# Minibinder candidates against a Mucilaginibacter cupin protein

The target was the quercetin 2,3-dioxygenase C-terminal cupin domain-containing protein from Mucilaginibacter, possibly a single domain of it.

Target sequence: MIGFPLRVNYKQQDYIYYIISAPSKKSPTIEILLDGKNHTLILNENKLWMEEAPEENTVLEPGLILAISRAVTLRYPI

Starting minibinder: SSKEIAEIFMKNPELQKMWLKADDVQEKLLEELYEKFPKIAKKIAAYFDKKIAEAGAKLDVEELEKIVKELEEVLKALQ

Structure prediction before any mutation:
């Protein structure tokens, strides 16, 4: 369900995020909310969701992005 | 809107915690059921999915807690 809390485990820590905008065939992007901050993920040529143009003070650790990408792919299979 | 729903959960830690607890216990229960009783697992999954979704839509922490207790009792009975 979009807007409801989701959990991902990374480095033995739980992170809670929300999917605010779902992808479509016309827009292969999602918006997520993590720690009160928006992040835009875009599907790259390797079929991974990666962060697009992050703000300097909101950049997510690459491993966390990969964990979220895996969870997003389960919800929106490519 | 999905942003409004997310903001409600962010502003209500008790609701958020109970929602995530319900989801976690349901996942564990379904793993046990799919292994031991695959024919009924889908039906039980649908039952709890509906209850959790309805309680979540109402932002009902007490109902979510009641559902968690029911899930935990069923899970304990399978173990």
């Amino acid at each position: 369900m979009i807007g409801f809390p989701l959990r991902v485990n990374y480095k033995q820590q739980d992170y809670i995020y929300y999917i605010i905008s779902a992808p479509s065939k016309k827009s292969p992007t999602i918006e997520i909310l993590l720690d009160g901050k928006n992040h835009t993920l875009i599907l790259n040529e390797n079929k991974l969701w990666m962060e697009e143009a992050p703000e300097e003070n909101t950049v997510l650790e690459p491993g966390l992005i990969l964990a979220i990408s895996r969870a997003v792919t389960l919800r929106y299979p490519i | 809107s999905s942003k409004e729903i997310a903001e409600i959960f962010m502003k209500n830690p008790e609701l958020q915690k109970m929602w995530l607890k319900a989801d976690d216990v349901q996942e564990k229960l379904l793993e046990e059921l799919y292994e031991k009783f695959p024919k009924i697992a889908k039906k039980i999954a649908a039952y709890f999915d509906k209850k959790i979704a309805e309680a979540g839509a109402k932002l009902d922490v007490e109902e979510l807690e009641k559902i968690v207790k029911e899930l935990e009792e069923v899970l304990k009975a399978l173990q």

All structures and binding outcomes here are predictions, and none was checked by experiment.

## Helices 1 and 2 along the target's strands

The first candidate changed A to K at position 6, Q to E at 16, L to G at 20 and A to D at 53. It ranked lower than the start and could not be placed reliably on the target. Binder A6 had shared a backbone hydrogen bond with target G3, Q16 had hydrogen-bonded to target Y18, L20 had covered target P5, L6, R7 and I16, and A53 had touched target M1. Removing the leucine side chain and adding charges at largely nonpolar contacts could each have hurt.

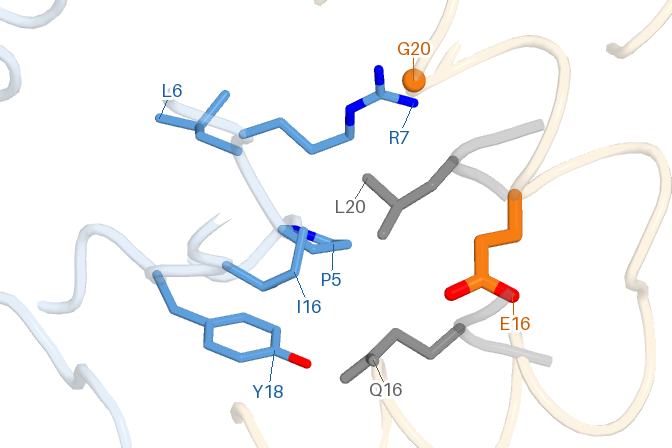
L to G at 20 and Q to E at 16 near target P5, L6, R7, I16 and Y18, with old side chains gray, new ones orange and target residues blue. The close-ups each come from a single predicted structure, whose polar contacts are dashed; the discussion ignores those that don't recur across predictions.

Next came L to Y at position 20 alone. Predicted binding was weaker, and the binder's position was uncertain. Leucine had fitted against target P5, L6, R7 and I16, a patch that may not have accommodated tyrosine's longer, rigid ring and hydroxyl.

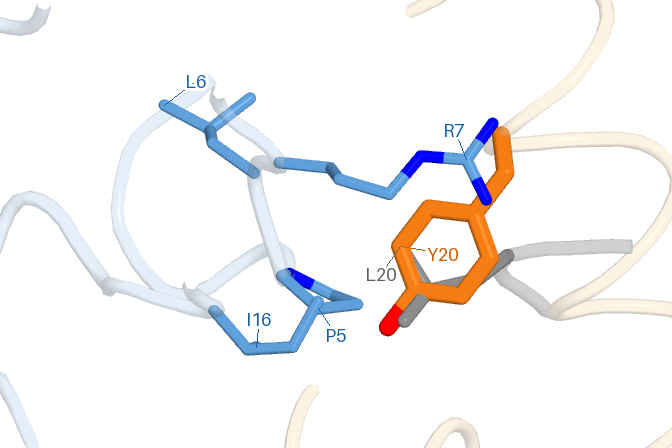
L to Y at 20 beside target P5, L6, R7 and I16.

Another candidate combined S to L at position 2, I to F at 5, Q to L at 16 and W to I at 19. Computed binding went down sharply, with no dependable pose. Binder S2 and Q16 had hydrogen-bonded to the target's I20 backbone and Y18, respectively, and leucine side chains cannot make such bonds. Binder I5 had rested on target G3 and F4, and W19 on target M1, F4 and P5. Nonpolar replacements were apparently not enough, though no single change could be blamed.

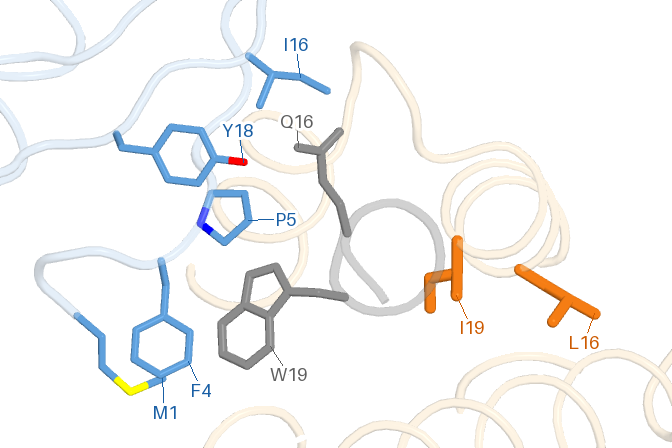
W to I at 19 and Q to L at 16, laid onto the earlier pose, with target M1, F4, P5, I16 and Y18.

L to Y at position 20 returned alongside K to H at 21, D to E at 24 and A to Y at 53. The set was computed to be unfavorable and gave no clear placement. Binder K21 had only grazed target R7, D24 had formed a salt bridge with it, and A53 had met target M1. Glutamate preserved the charge at 24, and the tyrosine at 20, already costly alone, may have been sufficient to explain the result.

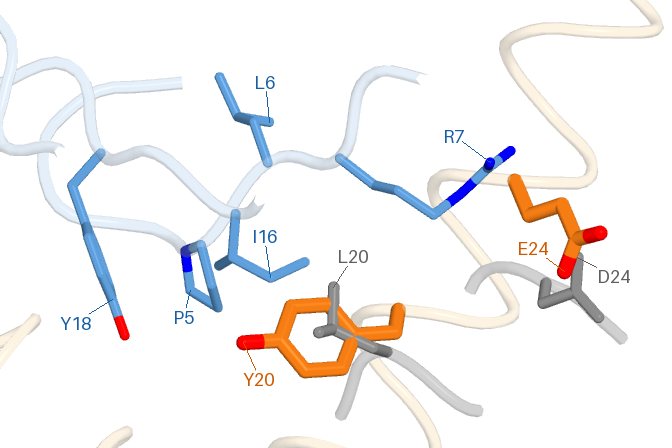
L to Y at 20 and D to E at 24 near target P5, L6, R7, I16 and Y18.

Changing F to H at position 9 was predicted to be damaging. The phenylalanine had lain against target F4, P5 and Y18, whereas the variant's pose was unresolved. Histidine is also aromatic, but its smaller, polar ring probably suited this cluster of hydrophobic rings less well.

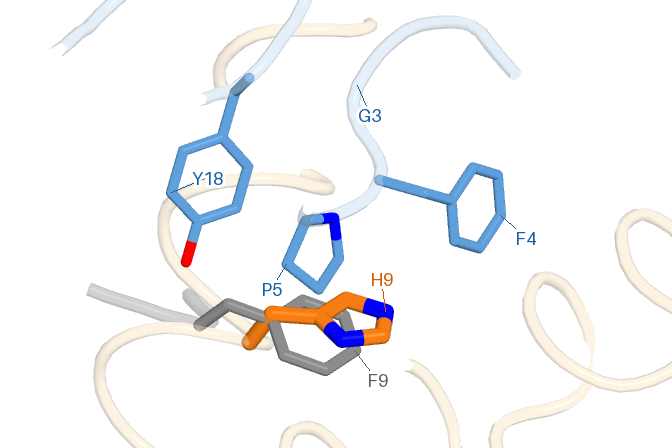
F to H at 9 with target G3, F4, P5 and Y18.

With W to N at position 19, the candidate ranked far lower. The broad indole had spanned target M1, F4 and P5. A short polar amide could hardly cover that surface, which may be why no convincing complex emerged. The starting design remained the running best.

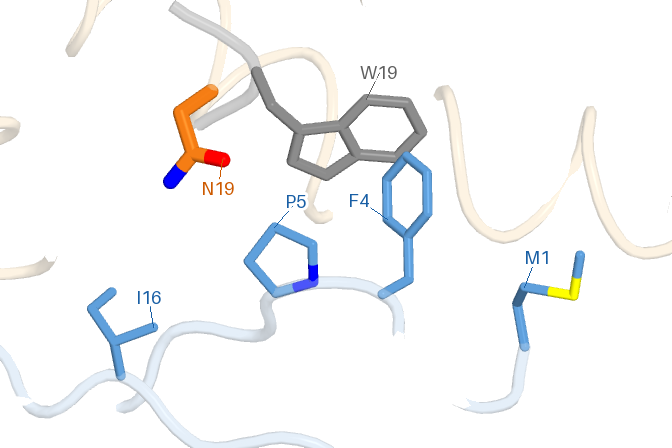
W to N at 19 with target M1, F4, P5 and I16.

## Helix 3 and the region around the target's N-terminus

The next candidate changed Q to R at position 26, K to R at 28, D to V at 49 and A to N at 53. Computed binding went up, and all four changes entered the running best. Binder N53 touched target M1 as alanine had, while positions 28 and 49 still made no lasting contact. Binder R26 came close to target R75, an ordinarily repulsive pairing. These contacts did not explain the gain.

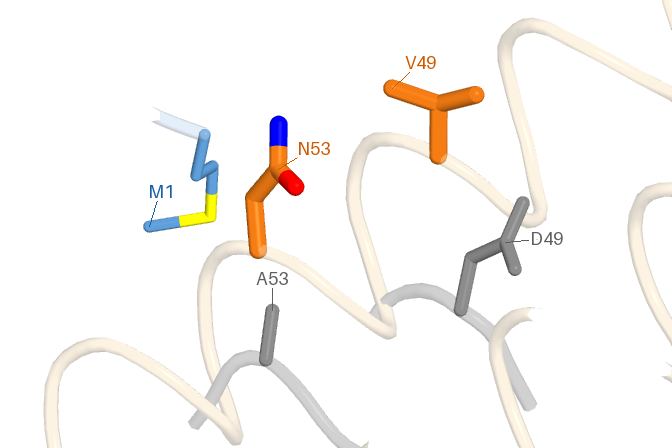
A to N at 53 and D to V at 49, with target M1.

On that background, I to E at position 5 made predicted binding much weaker. Isoleucine had sat against target G3 and F4, and glutamate left the pose in doubt. A carboxylate there would probably have shed water without finding a compensating charge.

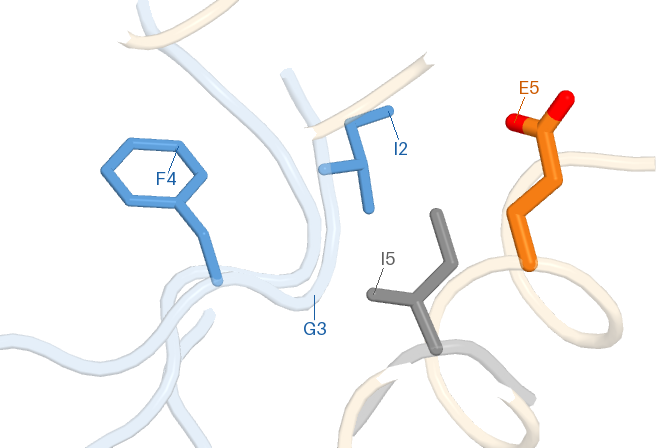
I to E at 5 beside target I2, G3 and F4.

A further candidate carried I to H at position 5, F to N at 9, E to D at 27 and G to Q at 56. It was computed to be strongly unfavorable and had no trustworthy placement. Binder E27 had made no stable contact, and G56 had merely brushed target F4. The likelier causes were the polar groups replacing I5 and F9, which had together covered target G3, F4, P5 and Y18, although this candidate did not separate them.

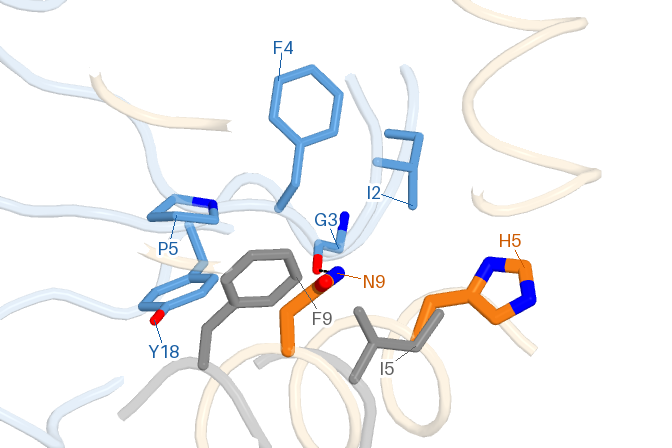
F to N at 9 and I to H at 5 with target I2, G3, F4, P5 and Y18.

N to Q at position 53 was predicted to be tolerated, ranking about level with the running best. The longer amide still touched target M1, and binder Q16 picked up contact with target I16. Position 53 seemed to accept either length, and asparagine was retained.

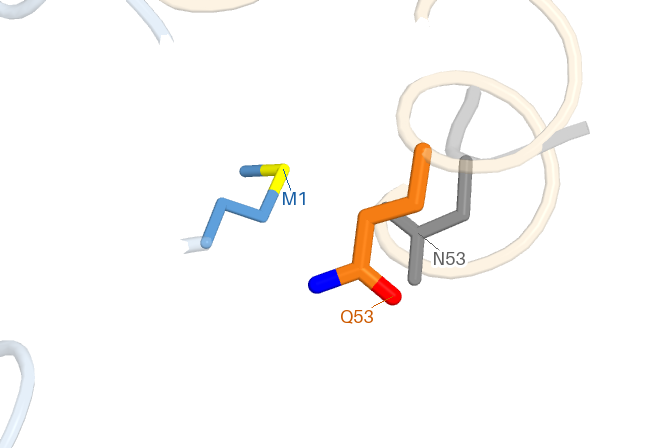
N to Q at 53 beside target M1.

Then came K to W at position 3, F to L at 9, D to Q at 24 and R to W at 26. This candidate ranked lower, with an uncertain binding position. In the running best, binder K3 had leaned on target I20, D24 had only skimmed target R7, and R26 had been near target R75. Leucine kept position 9 hydrophobic but gave up the ring facing target F4, P5 and Y18. That was a plausible cost, though the added tryptophans could also have mattered.

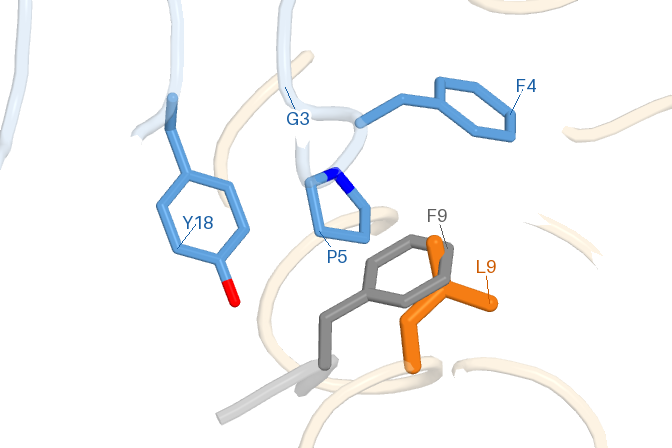
F to L at 9 with target G3, F4, P5 and Y18.

## Helix 2 and the target's C-terminal helix

A to V at position 22 was predicted to be highly advantageous and was carried forward. Neither residue kept a regular contact with the target. Elsewhere, binder R26 gained packing against target R75, L30 against target L74 and A6 against target G3, while F9 lost its contact with target Y18. The larger side chain may have adjusted how helix 2 sat in the binder, an indirect effect that the contacts could not confirm.

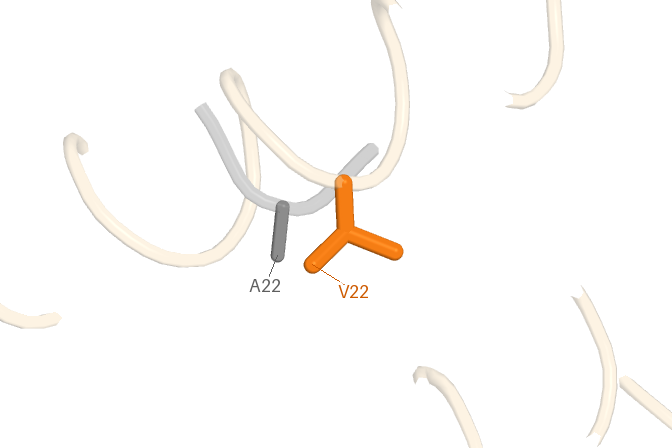
A to V at 22, with no target residue close enough to be drawn.

The following candidate changed R to L at position 26, V to D at 49, I to M at 52 and N to A at 53. Predicted binding was weaker. Binder L26 escaped the like-charge pairing with target R75 but scarcely touched it. Binder V49 had by now been packing against target Y76, whereas D49 touched target M1 and formed a salt bridge with target R75. Position 52 stayed on target M1, but A53 lost asparagine's hydrogen bond to that residue's backbone.

Binder E27 also lost its salt bridge with target R75, and L30 its packing on target L74. The new charge pair, and some added contact with target I16 and Y18, apparently did not cover these losses.

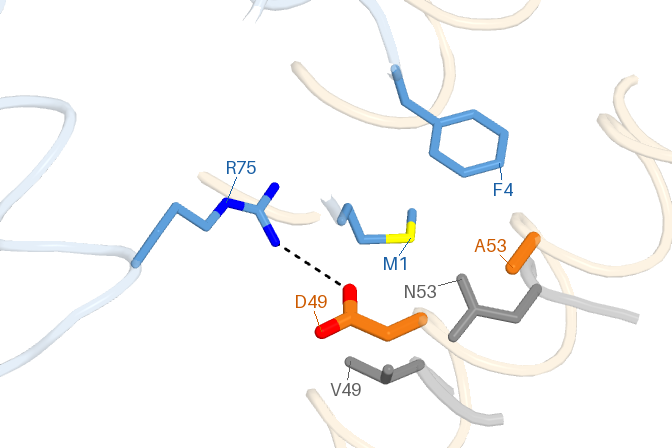
V to D at 49 and N to A at 53 near target M1, F4 and R75, with the old binder laid onto the new pose.

After L to Q at position 30, computed binding fell steeply. Leucine had nestled against target L74 and R75, but glutamine held no lasting contact. Binder D23 lost its salt bridge with target R75 and R26 moved out of contact with it, although F9 and L20 gained packing on the strands. This suggested that the leucine helped hold the neighboring charged residues against the target's helix.

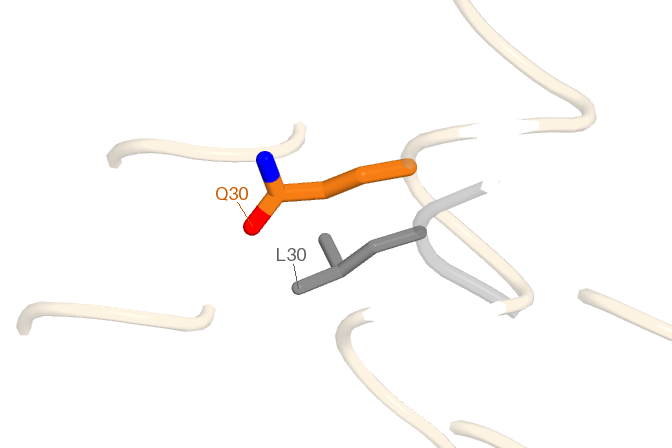
L to Q at 30, with the old binder laid onto the new pose and no target residue near enough to show.

V to E at position 25 ranked far higher and became the running best. Neither side chain engaged the target consistently. Binder S2 gained a hydrogen bond to the backbone of target I2, I5 shifted from target F4 toward I2, and Q16 gained packing on target I16. Meanwhile, binder A6 lost its backbone bond to target G3, and W19 left target M1. Glutamate favors helices more than valine does and may have steadied helix 2, but the mixed contact changes offered no clear explanation.

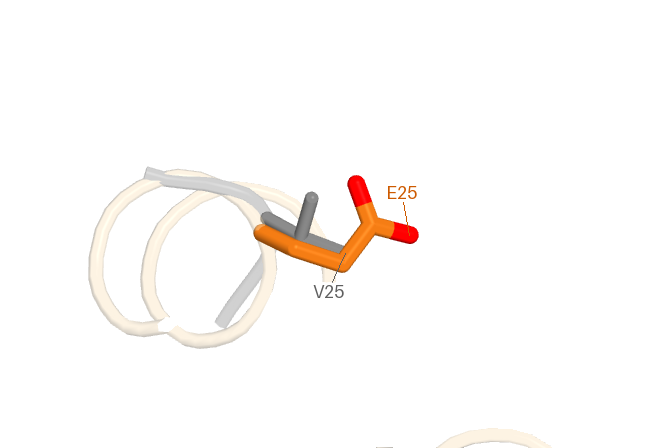
V to E at 25, with no target residue within drawing range.

Another candidate combined K to S at position 3, M to I at 10, E to R at 31 and A to V at 57. Its predicted binding was far weaker. Serine hardly reached target I20, where lysine had packed, and valine lost alanine's contact with target M1. Positions 10 and 31 still touched target Y18 and L74, respectively. Binder S2 and I5 lost their contacts with target I2, while A6 regained its bond to target G3. Reduced contact at the edges may have contributed, but no change was isolated.

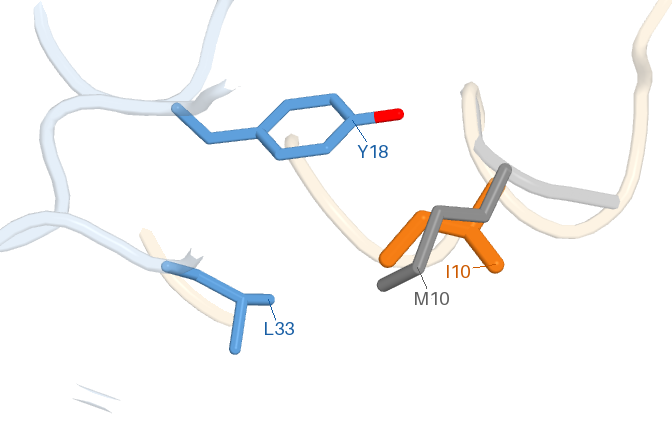
M to I at 10 near target Y18 and L33.

## What the target wanted from a binder

The best design overall ranked far above the start and had a confidently predicted interface. It carried A to V at position 22, V to E at 25, Q to R at 26, K to R at 28, D to V at 49 and A to N at 53.

Final minibinder: SSKEIAEIFMKNPELQKMWLKVDDERERLLEELYEKFPKIAKKIAAYFVKKINEAGAKLDVEELEKIVKELEEVLKALQ

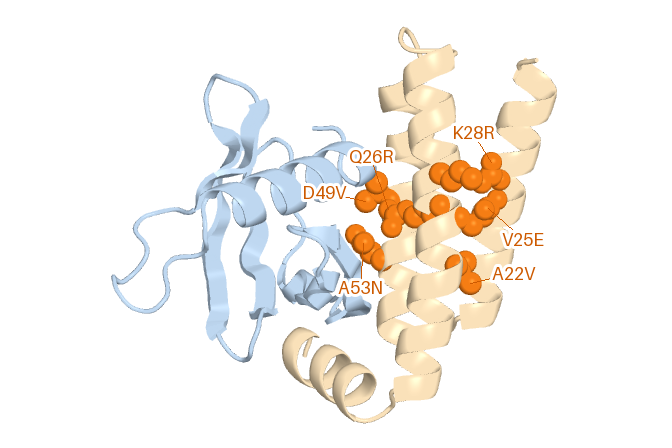
The whole final complex, with the target pale blue, the binder pale orange and side chains differing from the start as orange spheres.

The predictions favored well-fitted hydrophobic side chains over the target's N-terminal segment and strands: binder I5 near target G3, F9 on target F4, P5 and Y18, W19 on target F4 and P5, and L20 across target P5, L6, R7 and I16. Binder S2 and Q16 added hydrogen bonds, though neither was varied alone.

At the target's C-terminal end, the models favored binder L30 against target L74 and R75, accompanied by salt bridges from binder D23 and E27 to that arginine. Binder V49 and N53 met target Y76, and position 53 had tolerated either amide when tested. Away from direct contact, V22 and E25 each brought a large predicted gain.

The predictions argued against polar or charged replacements at binder positions 5, 9, 19 and 30, and against tyrosine at 20. They also cautioned against adding a salt bridge at the expense of existing packing and hydrogen bonds.